Q: What surface does the binder cover on its target, the pantoate-activating enzyme from Gammaproteobacteria?

A: It covers an exposed beta strand, the hydrophobic side chains around it, and flanking helices that carry charged residues. All structures and binding outcomes here are computed predictions, and none comes from an assay.

Q: The target sequence is MLIIETLLMLRQEVRRWRQQGKRIALVPTMGNLHEGHLTLVDEARARGDIVIVSIFVNPMQFDRADDLARYPRTLQEDCEKLNRHQVDVVFAPLTC

The starting minibinder is SVFEKFLKLLKTNKEIKKKPGIPLFIKSKGGPIIIKNKISGDPVIIDKNIPKDEFYDVFFAFLGFSDEEIEKLKKLL

In silico complex, binder last:
Amino acid sequence: MLIIETLLMLRQEVRRWRQQGKRIALVPTMGNLHEGHLTLVDEARARGDIVIVSIFVNPMQFDRADDLARYPRTLQEDCEKLNRHQVDVVFAPLTC
Amino acid sequence: SVFEKFLKLLKTNKEIKKKPGIPLFIKSKGGPIIIKNKISGDPVIIDKNIPKDEFYDVFFAFLGFSDEEIEKLKKLL
């Protein structure tokens, strides 16, 4: 499973796969993934050759500094779930 | 909501409709929203609670819009 952190890299990979004739399914999320999100991923898996899940976390949605400090662990847990669901790419732009 | 304005823009804007690769398919009744590129068939499968700023760059880029087109479209939101 590949992790992409910039929009520039995402555009490059998307261009390559489309030029190869691959179908790309995108599932945008806000992280902290649960069964509802994983159901969307399964629908994407059925519809695409490449599955990309994006995880956007806006720092302003954290009310407390300790919630923000826990974000790297939440991202790792989300990535472990996505890997079990056969996601090819996680797009997780850095917000710090 | 800005996301609802975004979906309306995709359905109604003439410059977007000139793009051959952007059909809009919406799955209603509390299910996900699915937007497919008409040429590639590439789907975007959307939960309604998506934040606006970082997503719109990815959404528009994935749908095949240039950076200049994205800037213009974001002004309409």

How do they meet?

A: The binder's third strand pairs with the target's strand at Leu26, and its third helix lies across target Leu26, Phe56 and Phe91. Binder Asp42 and Asp67 form salt bridges with target Arg18 and Arg11, respectively. Each candidate is compared with the parent, the best design so far.

Q: Are the substitutions D47E and F59Y bad news for binding?

A: Yes, predicted binding suffers. In the parent, binder Asp47 only grazes target Leu40, and binder Phe59 has no stable target contact. The candidate has no reliable modelled placement, so contacts cannot explain the loss.

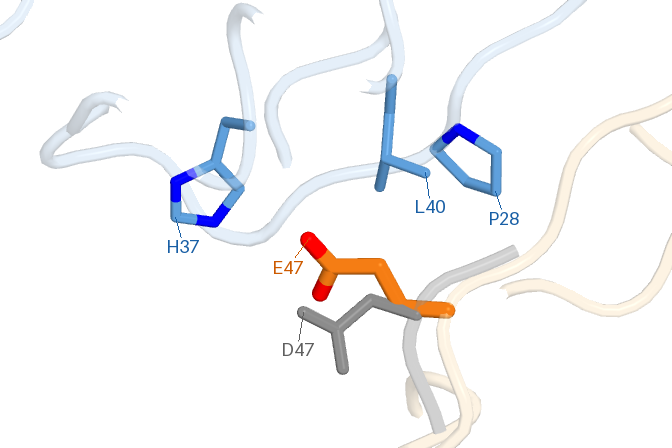
D47E near target Pro28, His37 and Leu40, with the old side chain gray, the new one orange and target residues blue. Dashes in these pictures mark polar contacts in a single prediction; the text goes by what most predictions agree on, which may be fewer bonds.

Q: Is binding worse or better with V44A and F62Q?

A: Worse, as predicted. Binder Val44 rests against target Leu26 and Pro28, and binder Phe62 against target Ile24 and Leu26. Shrinking one and making the other polar plausibly strips away hydrophobic cover, though the new arrangement is too uncertain to tell.

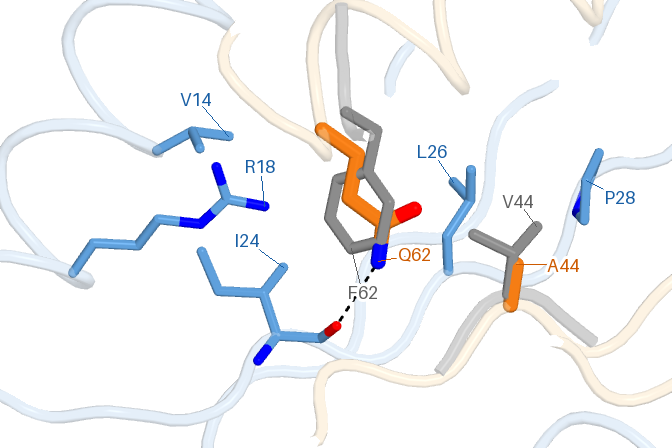
V44A and F62Q beside target Val14, Arg18, Ile24, Leu26 and Pro28.

Q: Do D47Q and F59W weaken the interaction?

A: Yes, the computed interaction weakens, again without a dependable placement. Neither binder position makes much target contact in the parent. Enlarging Phe59 might disturb the binder's own fold, but that is conjecture.

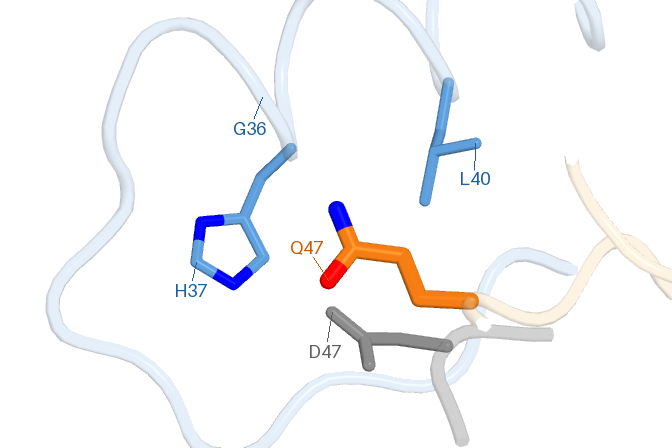
D47Q near target Gly36, His37 and Leu40.

Q: Do P32A and P43V spell trouble?

A: No, predicted binding rises greatly, and this becomes the parent. Binder Val43 keeps proline's backbone hydrogen bond with target Leu26, adds one with Ile24, and trades contact with Arg23 for Arg47. Valine has the backbone NH that proline lacks, so better strand pairing is a likely reason.

Binder Ala32 largely withdraws from target Leu40, while binder Lys29 gains a salt bridge with target Glu43, albeit near the like-charged Arg47. Neither substitution is tested alone.

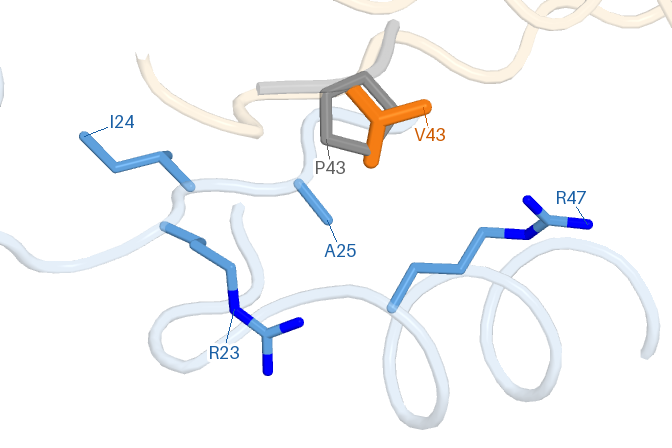
P43V beside target Arg23, Ile24, Ala25 and Arg47.

Q: Do S40K and D47H leave binding worse or better?

A: Far worse in the prediction, even though binder His47 makes fuller contact with target Leu40 than aspartate does. Binder Lys40 brushes target Arg18 and Arg23, and the pair makes the binder more positive, so repulsion may contribute.

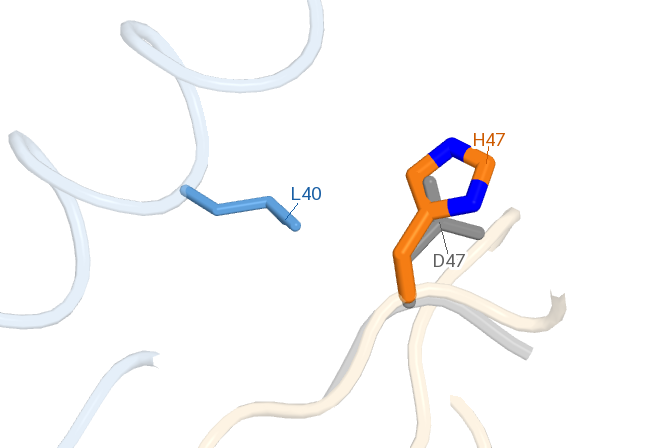
D47H beside target Leu40.

Q: Is the interaction weakened by P20M and I50V?

A: No, it is predicted to tighten, and both are carried forward. Binder position 20 stays off the target, and Val50 loses isoleucine's contact with target Thr29. Elsewhere, binder Ile34 meets target Arg47 and binder Asp47 meets target Leu40, while the Lys29 salt bridge disappears. Any benefit seems indirect.

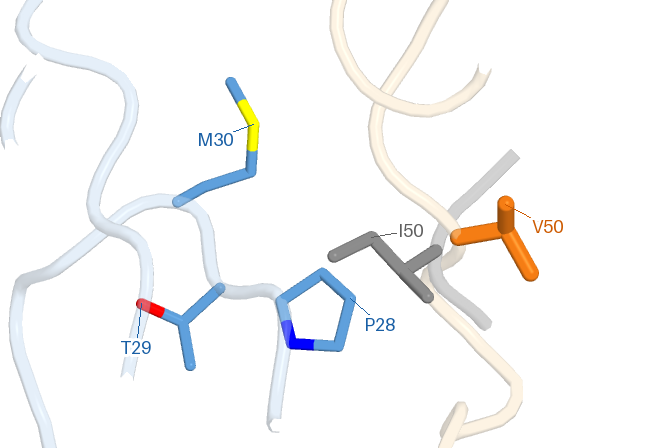
I50V near target Pro28, Thr29 and Met30.

Q: Are I39L and P51I bad news?

A: No, the prediction is neutral, and the parent stays. Binder position 39 has no lasting target contact either way. Ile51 gives up proline's contacts with target Thr29, Met30 and Phe56, while binder Val50 reaches target Pro28, perhaps compensating.

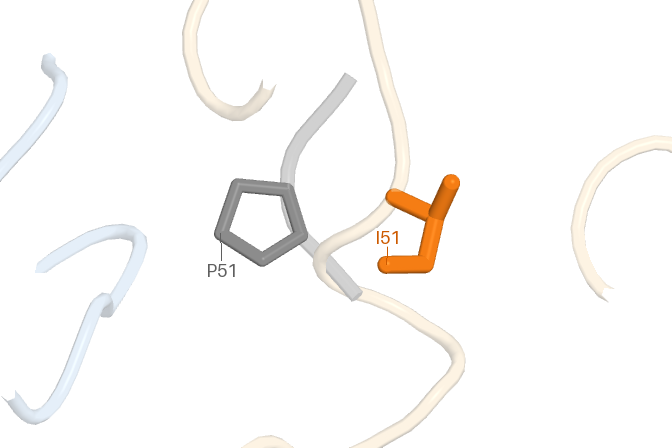
P51I, with the old binder laid onto the new pose and no target residue close enough to draw.

Q: Worse or better with G30S and S40N?

A: Modelled binding is better, making this the parent. Binder Ser30 hydrogen-bonds to target Glu43, where glycine makes no stable contact. Asn40, like serine, only skims target Arg18 and Arg23. A hydroxyl suits a carboxylate, so Ser30 is the likelier contributor, though it is not isolated.

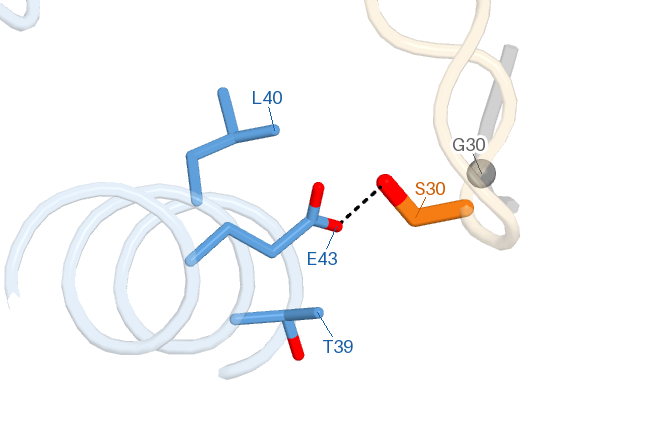
G30S beside target Thr39, Leu40 and Glu43.

Q: Do I45D and F55M weaken the interaction?

A: Yes, it is expected to weaken. Binder Asp45 keeps the backbone bond to target Leu26 and gains a salt bridge with Arg47, but loses isoleucine's packing against Leu40, Glu43 and Ala44. Binder Met55 still meets target Pro28. The new charge pair probably cannot repay the lost nonpolar contact.

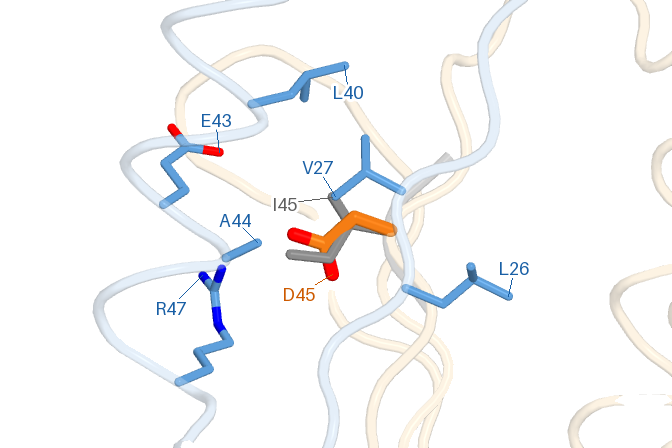
I45D among target Leu26, Leu40, Glu43, Ala44 and Arg47.

Q: Does binding suffer with P51H and F65L?

A: No, predicted binding is about level, so the parent stands. Binder His51 loses proline's contacts with target Met30 and Phe56, which again look dispensable. Binder position 65 bonds to target Arg11 through its backbone, which leucine does as well as phenylalanine.

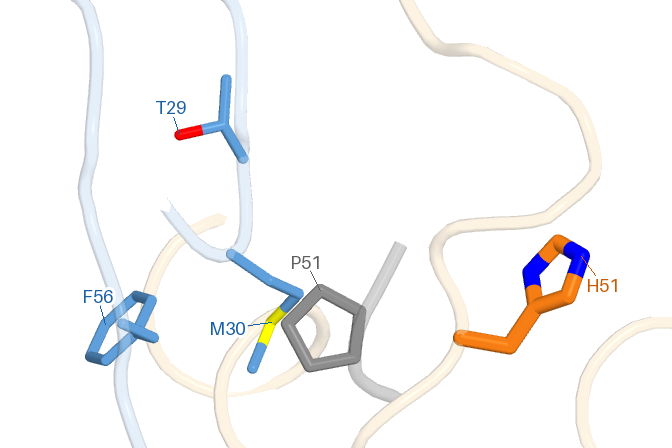
P51H near target Thr29, Met30 and Phe56.

Q: Is binding worse or better with F62W and L63A?

A: It is computed to be worse. Binder Trp62 retains target Ile24, Leu26 and the backbone bond to Arg18, but loses Val14, and binder Phe65 loses its bond to target Arg11. Position 63 remains marginal to target Arg18. The larger ring may fit poorly, or alanine may support the binder's helix packing less well.

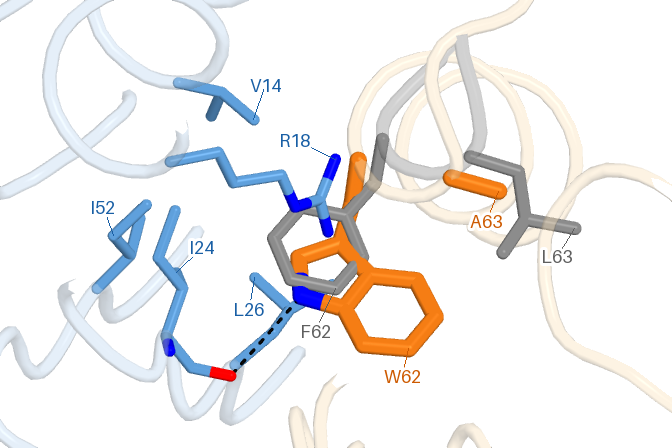
F62W and L63A near target Val14, Arg18, Ile24 and Leu26.

Q: Do L63F and S66R loosen the interaction?

A: No, the modelled interaction is essentially unaffected, and neither is kept. Before and after, binder position 63 only grazes target Arg18, and position 66 target Arg11. Both seem peripheral enough to accept these replacements.

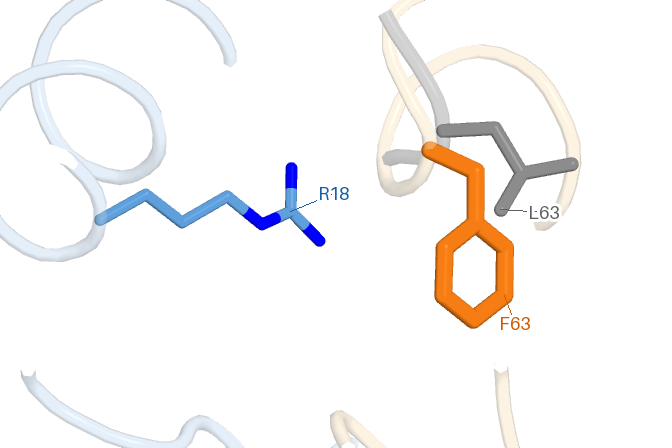
L63F near target Arg18.

Q: Are I45V and F62I bad news for binding?

A: No, it is neutral news in the prediction, and the parent remains. Binder Val45 loses target Glu43 but still covers Leu40 and Ala44. Binder Ile62 loses target Val14 and Ile24 but holds Leu26. Both keep their backbone bonds, and smaller hydrophobic side chains apparently suffice.

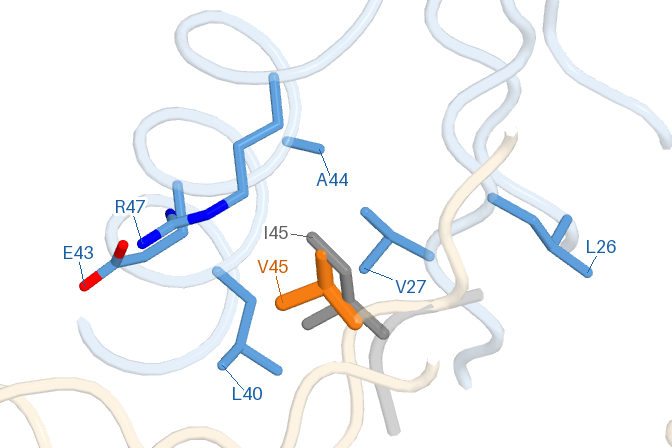
I45V among target Leu26, Leu40, Glu43, Ala44 and Arg47.

Q: Does binding come out worse or better with E54R and F62W?

A: Worse, by prediction. Binder Arg54 lies against target Phe56 as glutamate does, despite the reversed charge. Binder Trp62 loses target Val14 and Ile24, but isoleucine loses those without evident cost, so the contacts alone do not explain it. Tryptophan now features in two weaker candidates, suggesting that its bulk is unwelcome.

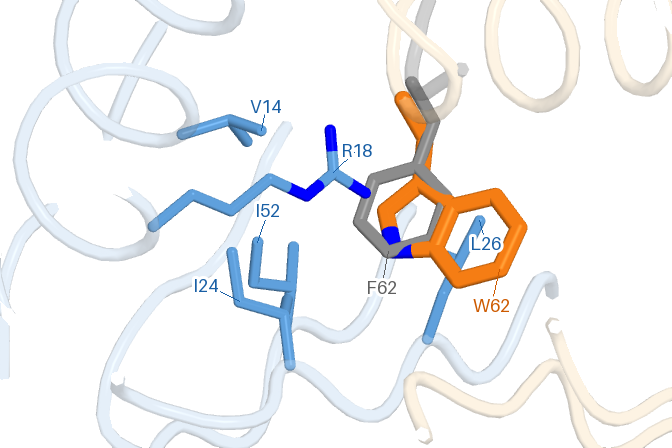
F62W among target Val14, Arg18, Ile24, Leu26 and Ile52.

Q: Do V50F and S66N weaken the interaction?

A: No, computed binding hardly moves, and the parent is retained. Binder Phe50, like valine, finds no lasting partner, and Asn66, like serine, only skims target Arg11. Binder Pro51 adds contacts with target Pro28 and Thr29 without evident benefit.

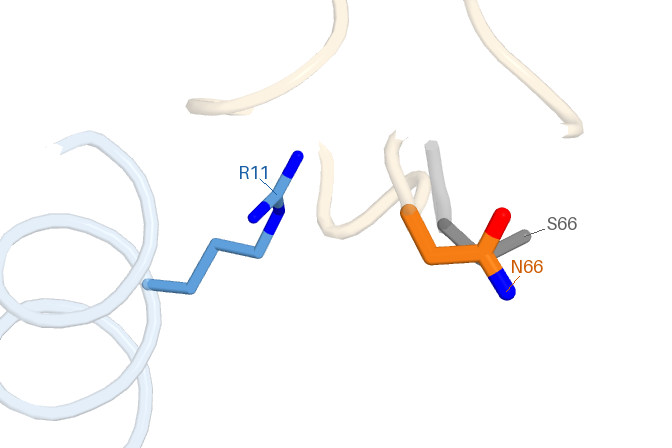
S66N near target Arg11.

Q: Are F62H and F65L bad news?

A: Yes, predicted binding falls. Binder His62 keeps target Leu26 and the backbone bond to Arg18 but loses Val14 and Ile24, while binder Leu65 still bonds to target Arg11. F65L appears earlier in a neutral candidate, so suspicion falls on histidine, whose polar ring may suit this hydrophobic patch poorly.

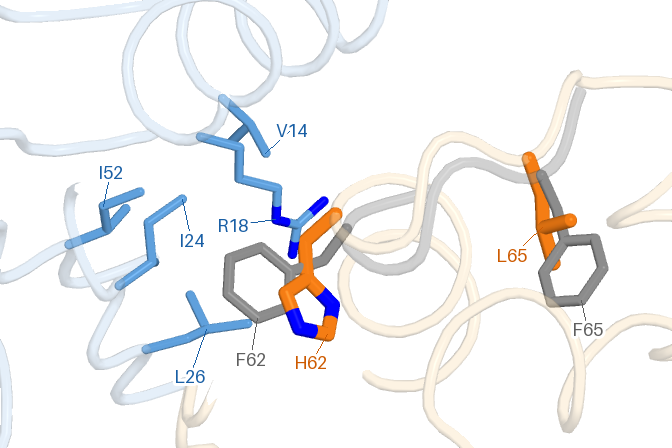
F62H and F65L near target Val14, Arg18, Ile24 and Leu26.

Q: Worse or better with V58A and L63W?

A: Much worse, as modelled. Binder Ala58 still reaches target Phe56 and Phe91 but loses valine's contact with Leu26, probably leaving a gap in the hydrophobic center. Binder Trp63 stays at the fringe of target Arg18, although its bulk could also contribute.

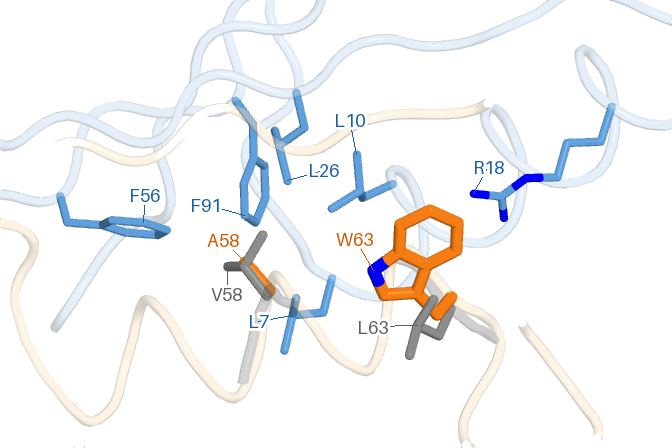
V58A and L63W with target Arg18, Leu26, Phe56 and Phe91.

Q: Do L63D and D67E weaken the interaction?

A: Yes, the predicted interaction is weaker. Binder Glu67 keeps aspartate's charge yet loses its salt bridge with target Arg11, suggesting that side-chain length matters. Binder Asp63 gains no salt bridge with target Arg18, and replacing a helical leucine with a charge may carry its own cost.

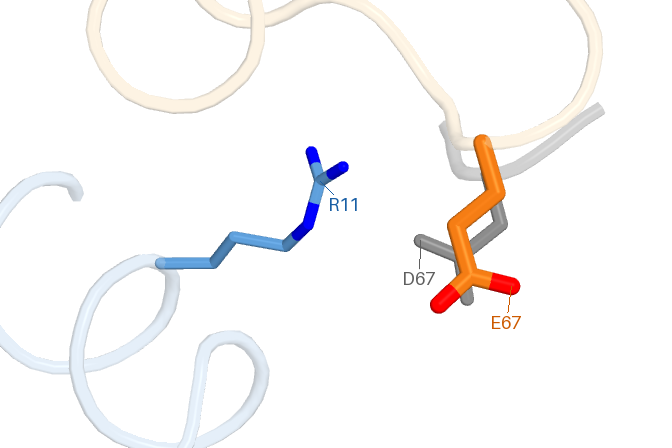
D67E near target Arg11.

Q: Do G41E and V44F spell trouble for binding?

A: Yes, predicted binding suffers heavily. Binder Glu41 makes closer contact with target Arg23 than glycine does, but Phe44 loses valine's contact with target Pro28, keeping only Leu26. Binder Ile46 also leaves target Pro28, and binder Phe62 leaves target Leu26. The ring may wedge the interface apart, though losing glycine's flexibility could matter too.

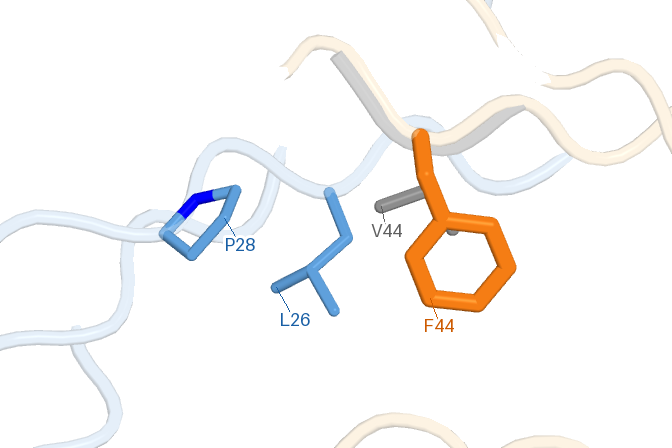
V44F beside target Leu26 and Pro28.

Q: Which design is best overall?

A: The parent carrying P20M, G30S, P32A, S40N, P43V and I50V. It is predicted to bind far better than the start, with a confidently modelled interface.

Its sequence is SVFEKFLKLLKTNKEIKKKMGIPLFIKSKSGAIIIKNKINGDVVIIDKNVPKDEFYDVFFAFLGFSDEEIEKLKKLL

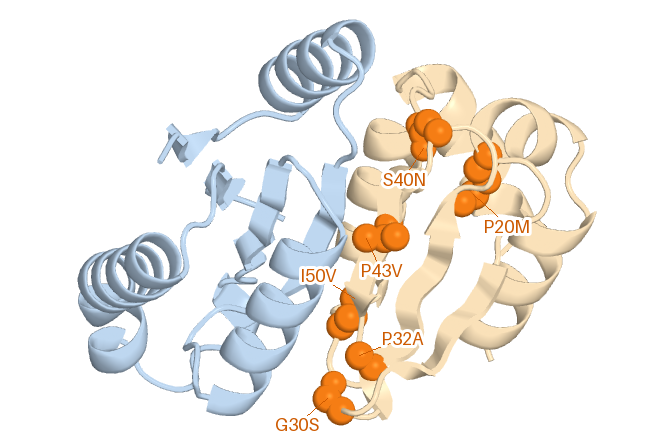
The whole final complex, with the target pale blue, the binder pale orange and side chains that differ from the start as orange spheres.

Q: What does this target want from a binder?

A: The predictions favor a strand that pairs with target Ile24 and Leu26, with valine rather than proline at binder position 43. Around it they favor well-fitted hydrophobic side chains: binder Val44 against target Leu26 and Pro28, isoleucine or valine at 45 against target Leu40 and Ala44, Val58 against target Leu26, Phe56 and Phe91, and phenylalanine or isoleucine at 62 over target Leu26.

At the rim, the favored design offers binder Ser28 and Ser30 to target Glu43, Asp42 to target Arg18, and Asp67 to target Arg11. Binder positions 51, 65 and 66 appear tolerant.

The predictions argue against shrinking or greatly enlarging binder Val44, shrinking Val58, placing a charge at 45, using tryptophan or a polar residue at 62, and lengthening Asp67. Every candidate that replaces binder Asp47 also fares worse. Since all substitutions come in pairs, these preferences remain inferences.